The binder, a nanobody, covers a patch of helices, loops and a little strand on a DUF1902 domain-containing protein from a Chloroflexota bacterium. This surface mixes aliphatic and aromatic side chains with polar and charged ones.

Target sequence: MIEVTATPEASGWTCHVNVEDAGRTVSEHIVRATTQDLESLSPGARVEDLVRRSFEFLLERESPQSILRTFTLADISLYFPEYASVIGRK

Starting nanobody: QVQLQESGGGLVQAGESLRLSCAASGGTSSIKTMGWFRQAPGKEREFVASIYWRTGNTYAMDFVKGRFTISRDNSKNTLYLQMNSLKPEDTAVYYCAASTFFLITPSLEDFDYWGQGTQVTVSS

Here is the predicted structure of the unmutated complex.
Amino acid sequence: MIEVTATPEASGWTCHVNVEDAGRTVSEHIVRATTQDLESLSPGARVEDLVRRSFEFLLERESPQSILRTFTLADISLYFPEYASVIGRK
Amino acid sequence: QVQLQESGGGLVQAGESLRLSCAASGGTSSIKTMGWFRQAPGKEREFVASIYWRTGNTYAMDFVKGRFTISRDNSKNTLYLQMNSLKPEDTAVYYCAASTFFLITPSLEDFDYWGQGTQVTVSS
């Protein structure tokens, strides 16, 4: 279960991400996403949906505990070059 | 508990190559990312390159792209930096670093473990 709460900023959002398993919090994260990130990765989507799908992508590959607590959505491409193409296809 | 030990530094002439090694020991199963930083005299420590330990995906700064190659040997828990076409401006102490996180930016704050550093000196 991935819960995302987005708070608007001047050029994007600060997203609080709560990762849960069986109703218990496993990890929490702060993810920054820009308007440009949303437009390039998933035009027309809500930022909450983009960030949730991004965490689904990450959790298929790593544990919640190895995901950095605070990062920018664009950082994902540093270690997973396929991220943009995967997330754009749904 | 993770311990990092660099080796392979030294004095070389411009245009030559050098290979740095970093052996990791201790609680290494938690390491997700390793990387190299460098610090020239009178300057701040700067990021050079990193590698995601499980997949081998790499990232390197533009100022070394094409000249430096980061790699790993998982069976030996060893990180390498192959430095080709060395220039005098590459002169620095080179540090190995490790992190338990994989979504890191090129920032000192994201790395938890550090080696002692190895001196690389490139003469003109």

All structures and binding outcomes here come from computation, not measurement. Numbering runs sequentially along each chain rather than following an antibody scheme. Each design changes the binder of the baseline, the best design so far.

## Design 1

Can you tell whether lysine in place of Arg54 and Ile104, isoleucine in place of Tyr59 and proline in place of Phe101 improve or worsen binding? On the target, Arg54 grazes Glu62, Tyr59 meets Leu78, Phe101 covers Ser66, Ile67 and Leu68, and Ile104 meets Tyr79.

They worsen predicted binding, and no reliable pose emerges. Losing hydrophobic contact in CDR3 may contribute.

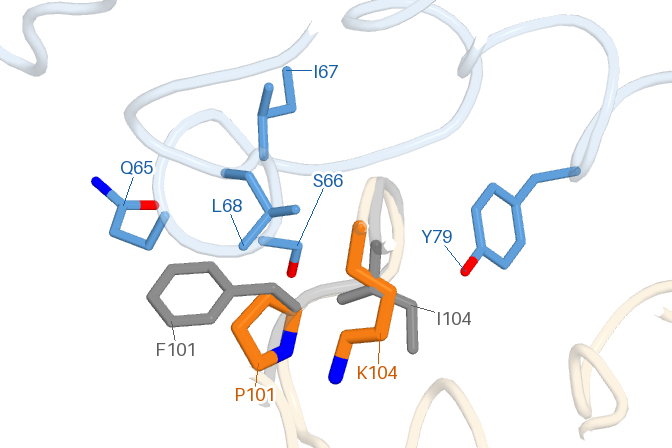
Proline in place of Phe101 and lysine in place of Ile104 (old gray, new orange), near target Ser66, Leu68 and Tyr79 (blue). These views use one predicted model apiece and draw its polar contacts as dashes; a bond that most other predictions lack is treated as absent in the text.

## Design 2

Would asparagine in place of Thr55 and isoleucine in place of Tyr59 mature affinity? In CDR2, Thr55 has no stable partner, while Tyr59 rests on target Leu78.

Yes, predicted affinity rises greatly, making this the baseline. Asn55 hydrogen-bonds to the backbone of target Tyr79, and Ile59 contacts target Leu78 and Tyr79. Binder Arg54 now packs against target Arg61 and bonds to its backbone, and binder Lys32 packs against target Glu62. Together the changes may seat CDR2 more closely.

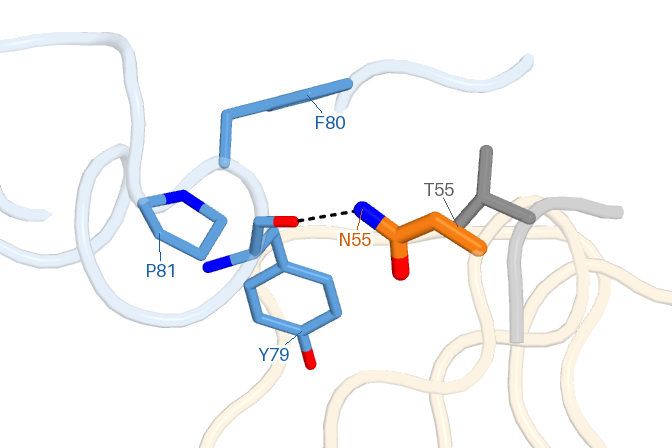
Asparagine in place of Thr55, near target Tyr79, Phe80 and Pro81.

## Design 3

Would the binder hold less well with serine in place of Phe102 and tyrosine in place of Leu103? Phe102 nestles among target Leu58, Glu62, Ser66, Ile67, Tyr79 and Phe80, while Leu103 touches target Phe71 and Ile76.

Yes, far less well in the prediction, with no dependable pose. Both replacements add polarity where the target probably prefers hydrocarbon.

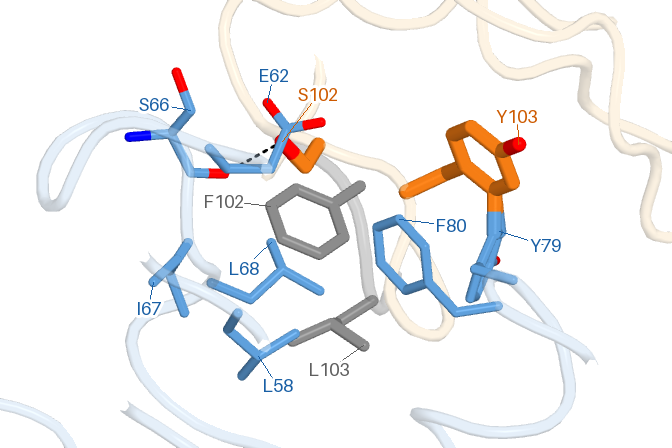
Serine in place of Phe102 and tyrosine in place of Leu103, near target Leu58, Ile67 and Phe80.

## Design 4

Do asparagine in place of Lys32 and methionine in place of Leu103 destabilize the association? Lys32, in CDR1, touches target Ser66 and forms a salt bridge with target Glu62; Leu103 meets target Phe71 and Ile76.

Yes, the modelled association is much less stable, and its geometry is uncertain. Neutral asparagine cannot keep the salt bridge, though methionine may share the blame.

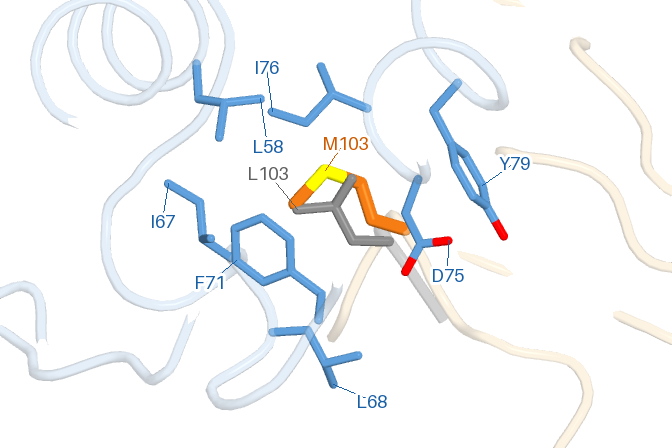
Methionine in place of Leu103, near target Phe71 and Ile76.

## Design 5

Is binding improved or worsened by proline in place of Asn55, tyrosine in place of Phe101, tryptophan in place of Phe102 and methionine in place of Leu103? Asn55 bonds to target Tyr79, both phenylalanines touch target Ser66 and Ile67, and Leu103 meets target Phe71.

Predicted binding is greatly worsened, leaving no trustworthy pose. Proline cannot donate a hydrogen bond, and the larger aromatics may crowd CDR3.

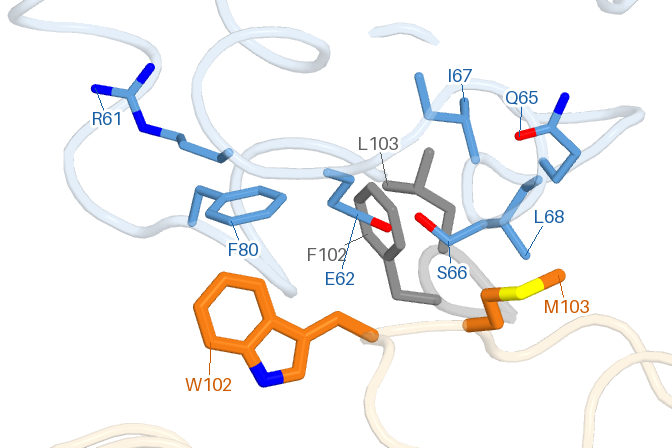
Tryptophan in place of Phe102 and methionine in place of Leu103, near target Glu62, Ile67 and Phe80.

## Design 6

Would leucine in place of Ile59 and lysine in place of Thr100 count as affinity-maturing? Ile59 lies against target Leu78 and Tyr79; Thr100 brushes target Ser66.

No, they erode predicted affinity. Leu59 makes no stable contact, and Lys100 still only brushes Ser66. Elsewhere CDR3 gains a contact with target Tyr79 but loses contacts with target Ile67 and Leu68. Isoleucine's branching may fit position 59 better.

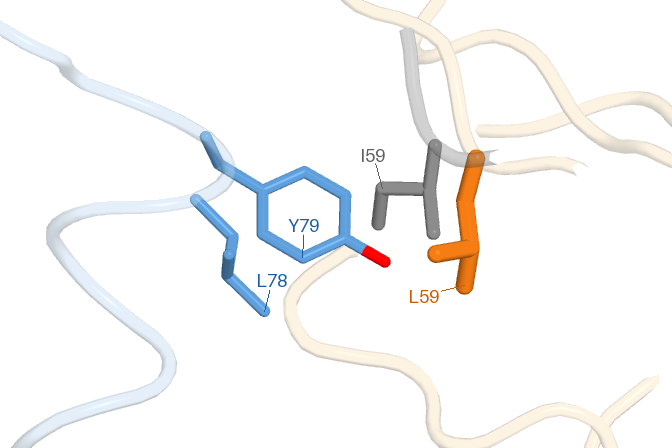
Leucine in place of Ile59, near target Leu78 and Tyr79.

## Design 7

Would a design with asparagine in place of Tyr52 and valine in place of Phe101 bind less well? Tyr52, in CDR2, hydrogen-bonds to target Glu62 and touches target Tyr79 and Phe80; Phe101 covers target Ser66 through Leu68.

Yes, it is predicted to bind far less well, without a settled pose. Asparagine is probably too short to take over tyrosine's roles, though valine's effect cannot be separated.

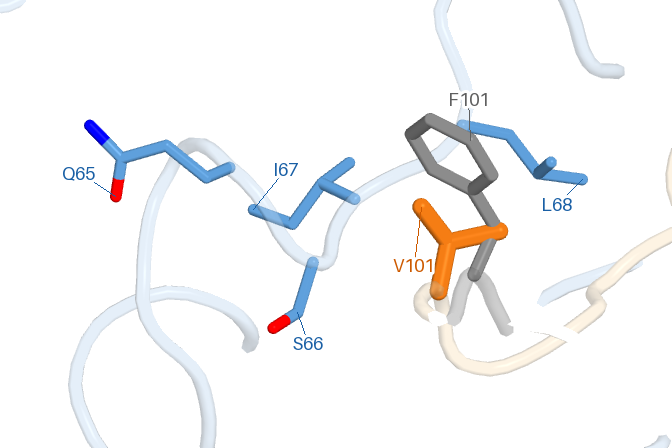
Valine in place of Phe101, near target Ser66, Ile67 and Leu68.

## Design 8

Do leucine in place of Phe101 and isoleucine in place of Phe102 make the association less stable? Phe101 spans target Ser66 through Leu68; Phe102 reaches target Leu58 and Phe80 and bonds backbone to backbone with Ser66.

No, the modelled association becomes more stable, and this is the new baseline. Leu101 touches only Ser66. Ile102 contacts target Glu62, Ile67, Tyr79 and Phe80 and adds a backbone bond to Leu68. Binder Thr33 now hydrogen-bonds to Tyr79, and binder Leu103 reaches Leu58. Smaller side chains may let CDR3 settle closer.

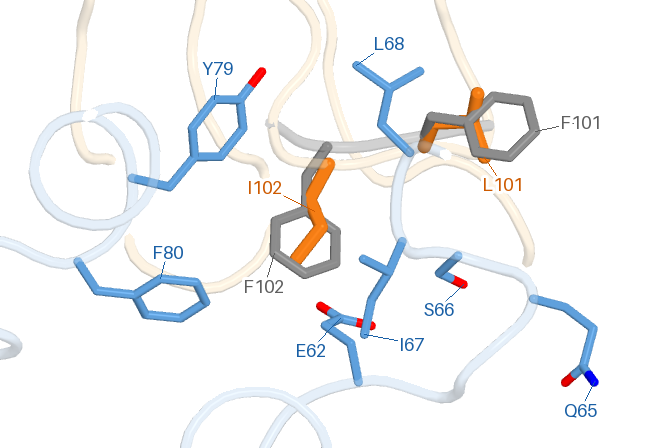
Isoleucine in place of Phe102 and leucine in place of Phe101, near target Ser66, Leu68 and Tyr79.

## Design 9

Does binding improve or worsen with lysine in place of Arg54, leucine in place of Ile104, glycine in place of Thr105 and histidine in place of Asp110? On the target, Arg54 engages Arg61, Ile104 engages Leu68 and Tyr79, Thr105 grazes Asp75, and Asp110 grazes Leu68.

Predicted binding improves, and all four join the baseline. Lys54 keeps the bond to Arg61, Leu104 keeps both partners, and Gly105 has none. His110 rests on Leu68, plausibly suiting that nonpolar neighbor better than a carboxylate does.

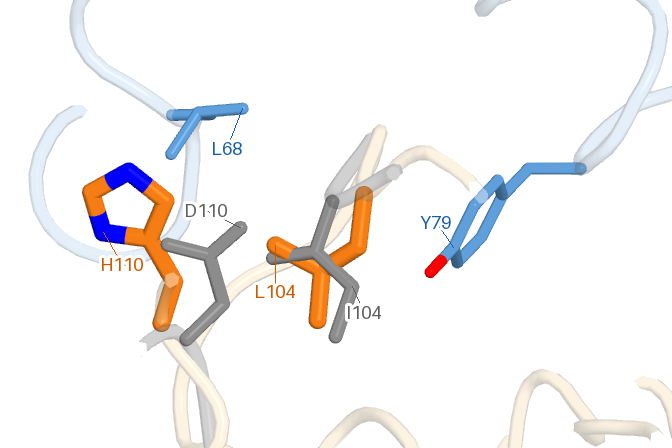
Leucine in place of Ile104 and histidine in place of Asp110, near target Leu68 and Tyr79.

## Design 10

Would serine in place of Tyr52 and valine in place of Thr100 mature affinity? Tyr52 engages target Glu62, Tyr79 and Phe80; Thr100 skims target Ser66.

No, computed affinity falls sharply. Ser52 retains only Tyr79, while Val100 still skims Ser66. Losing tyrosine's ring and its hydrogen bond to Glu62 is the likelier cause.

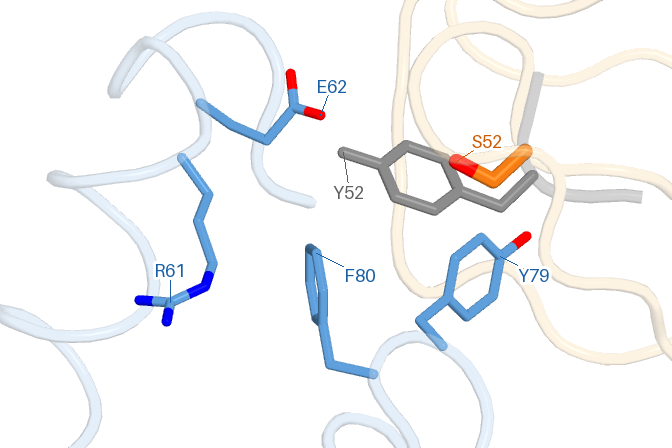
Serine in place of Tyr52, near target Glu62, Tyr79 and Phe80.

## Design 11

Would binding be poorer with serine in place of Asn57 and tyrosine in place of Phe111? Asn57 bonds to the backbone of target Leu78 and touches target Pro81; Phe111 has no lasting target contact.

No, this design is expected to bind better and becomes the baseline. Ser57 lies against target Tyr79 and bonds to its backbone, while Tyr111 remains unengaged. The shorter donor may fit this spot more neatly.

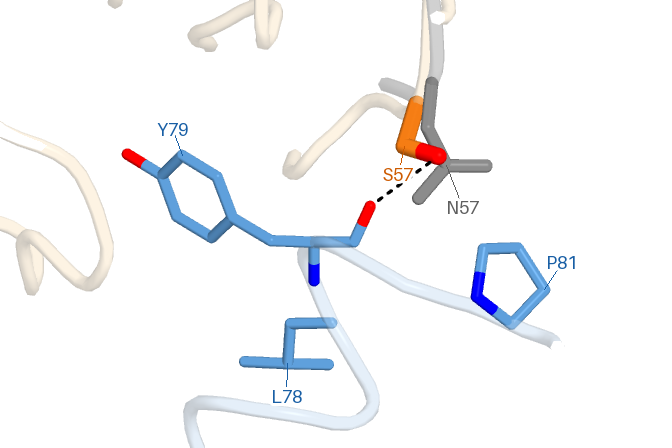
Serine in place of Asn57, near target Leu78, Tyr79 and Pro81.

## Design 12

Do tryptophan in place of Thr33 and asparagine in place of Leu101 destabilize the complex? Thr33 hydrogen-bonds to target Tyr79; Leu101 touches target Ser66.

Yes, predicted stability drops steeply, with no convincing pose. Tryptophan removes a bonding hydroxyl and may be too bulky, while asparagine may pack poorly.

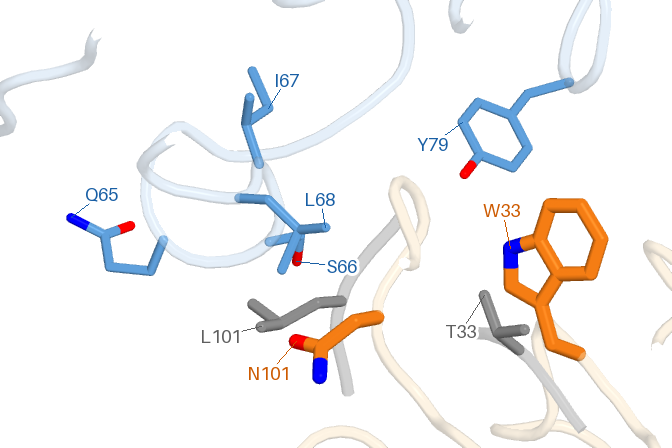
Asparagine in place of Leu101 and tryptophan in place of Thr33, near target Ser66 and Tyr79.

## Design 13

Can you tell whether tryptophan in place of Leu101 and phenylalanine in place of Leu103 help or hurt binding? Leu101 meets target Ser66; Leu103 sits among target Leu58, Phe71, Asp75, Ile76 and Tyr79.

They hurt predicted binding. Trp101 adds target Ile67 and Leu68, and Phe103 adds target Ile67, Phe80 and a backbone bond to Tyr79, so the contacts do not explain the loss.

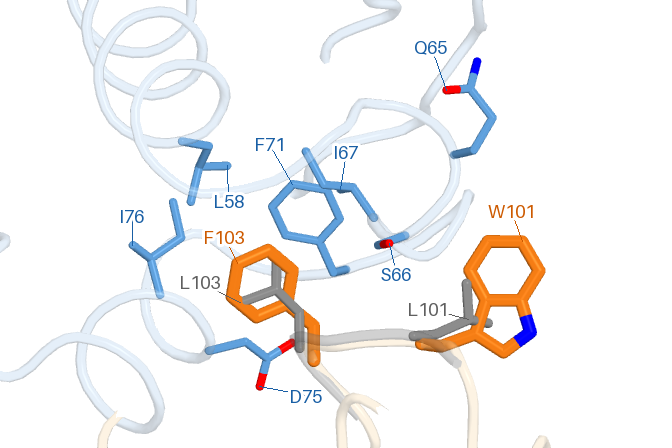
Phenylalanine in place of Leu103 and tryptophan in place of Leu101, near target Ser66, Ile67 and Phe71.

## Design 14

Would restoring arginine in place of Lys54 and phenylalanine in place of Ile102 mature affinity? Lys54 bonds to the backbone of target Arg61; Ile102 contacts target Glu62, Ile67, Tyr79 and Phe80.

No, modelled affinity erodes. Arg54 adds packing against Arg61, and Phe102 against target Leu58 and Ser66. However, binder Leu103 loses Leu58 and binder Thr33 loses its bond to Tyr79, suggesting that the ring displaces its neighbors.

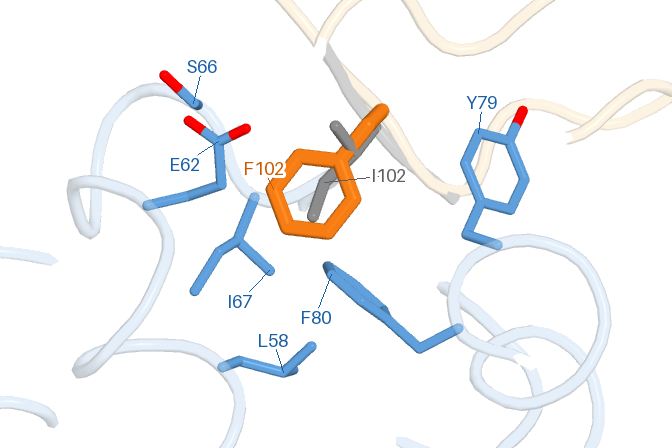
Phenylalanine in place of Ile102, near target Leu58, Tyr79 and Phe80.

## Design 15

Would binding suffer with serine in place of Thr33, histidine in place of Leu101, proline in place of Ile102 and valine in place of Leu104? Thr33 and Leu104 bond to target Tyr79, Leu101 touches target Ser66, and Ile102 pairs with the target backbone at Ser66 and Leu68.

Yes, predicted binding suffers badly, and no clear pose remains. Proline lacks an amide hydrogen and may break the backbone pairing, although any of the changes could contribute.

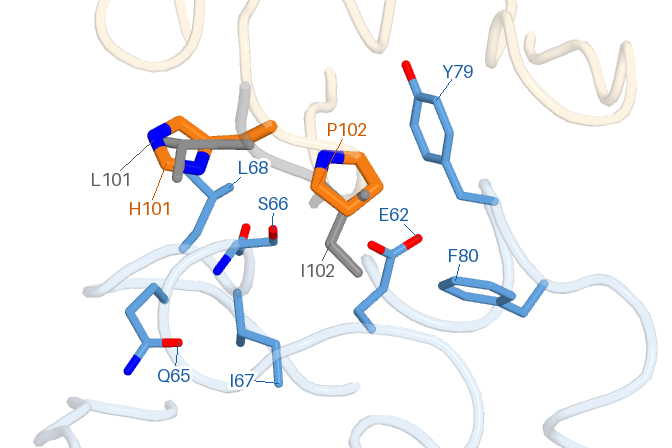
Proline in place of Ile102 and histidine in place of Leu101, near target Ser66, Ile67 and Leu68.

## Design 16

Do isoleucine in place of Ser57 and phenylalanine in place of Leu103 loosen the association? Ser57 bonds to target Tyr79; Leu103's partners include target Leu58, Phe71 and Ile76.

Yes, the computed association is far less stable. Ile57 loses the bond and touches only target Pro81. Phe103 spreads onto target Ile67, Leu68 and Phe80, but binder Thr33 and Ile102 lose their bonds to Tyr79 and Leu68, respectively. Extra packing apparently cannot repay those losses.

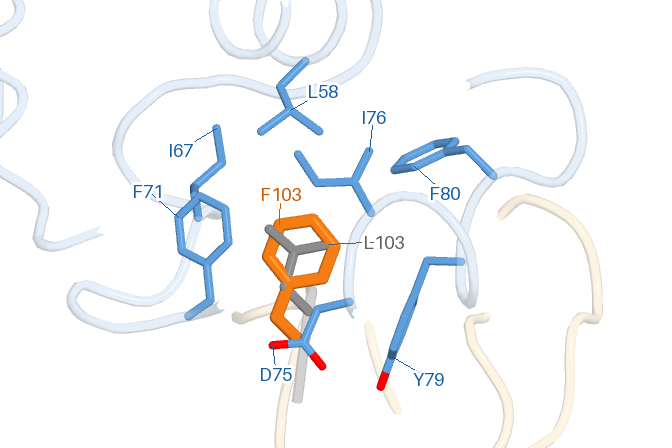
Phenylalanine in place of Leu103, near target Leu58, Phe71 and Phe80.

## What the predictions favor

Design 11 is the overall best, with a confidently modelled interface and far better predicted binding than the start.

Its sequence: QVQLQESGGGLVQAGESLRLSCAASGGTSSIKTMGWFRQAPGKEREFVASIYWKNGSTIAMDFVKGRFTISRDNSKNTLYLQMNSLKPEDTAVYYCAASTLILLGPSLEHYDYWGQGTQVTVSS

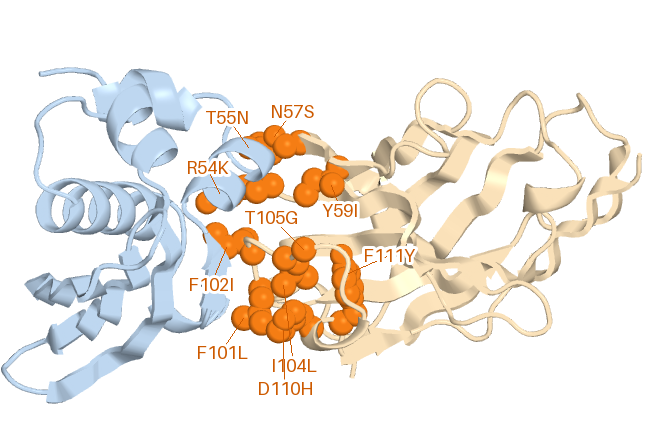
The final complex, with the target pale blue, the binder pale orange and side chains that differ from the start as orange spheres.

In the binder's CDR3, the predictions favor medium-sized aliphatic side chains at positions 101 to 104. Ile102 pairs with the target backbone at Ser66 and Leu68, and Leu103 fits among target Leu58, Phe71 and Ile76.

Around that core, they favor binder Lys32's charge and Tyr52's ring and hydroxyl beside target Glu62. Compact hydrogen-bonding residues at binder positions 33, 55 and 57 engage target Tyr79, and binder Ile59 covers target Leu78.

They disfavor large rings at binder positions 101 to 103, proline in that stretch, shrinking Tyr52 and neutralizing Lys32. Because every design combines changes, each of these single-position preferences remains an inference.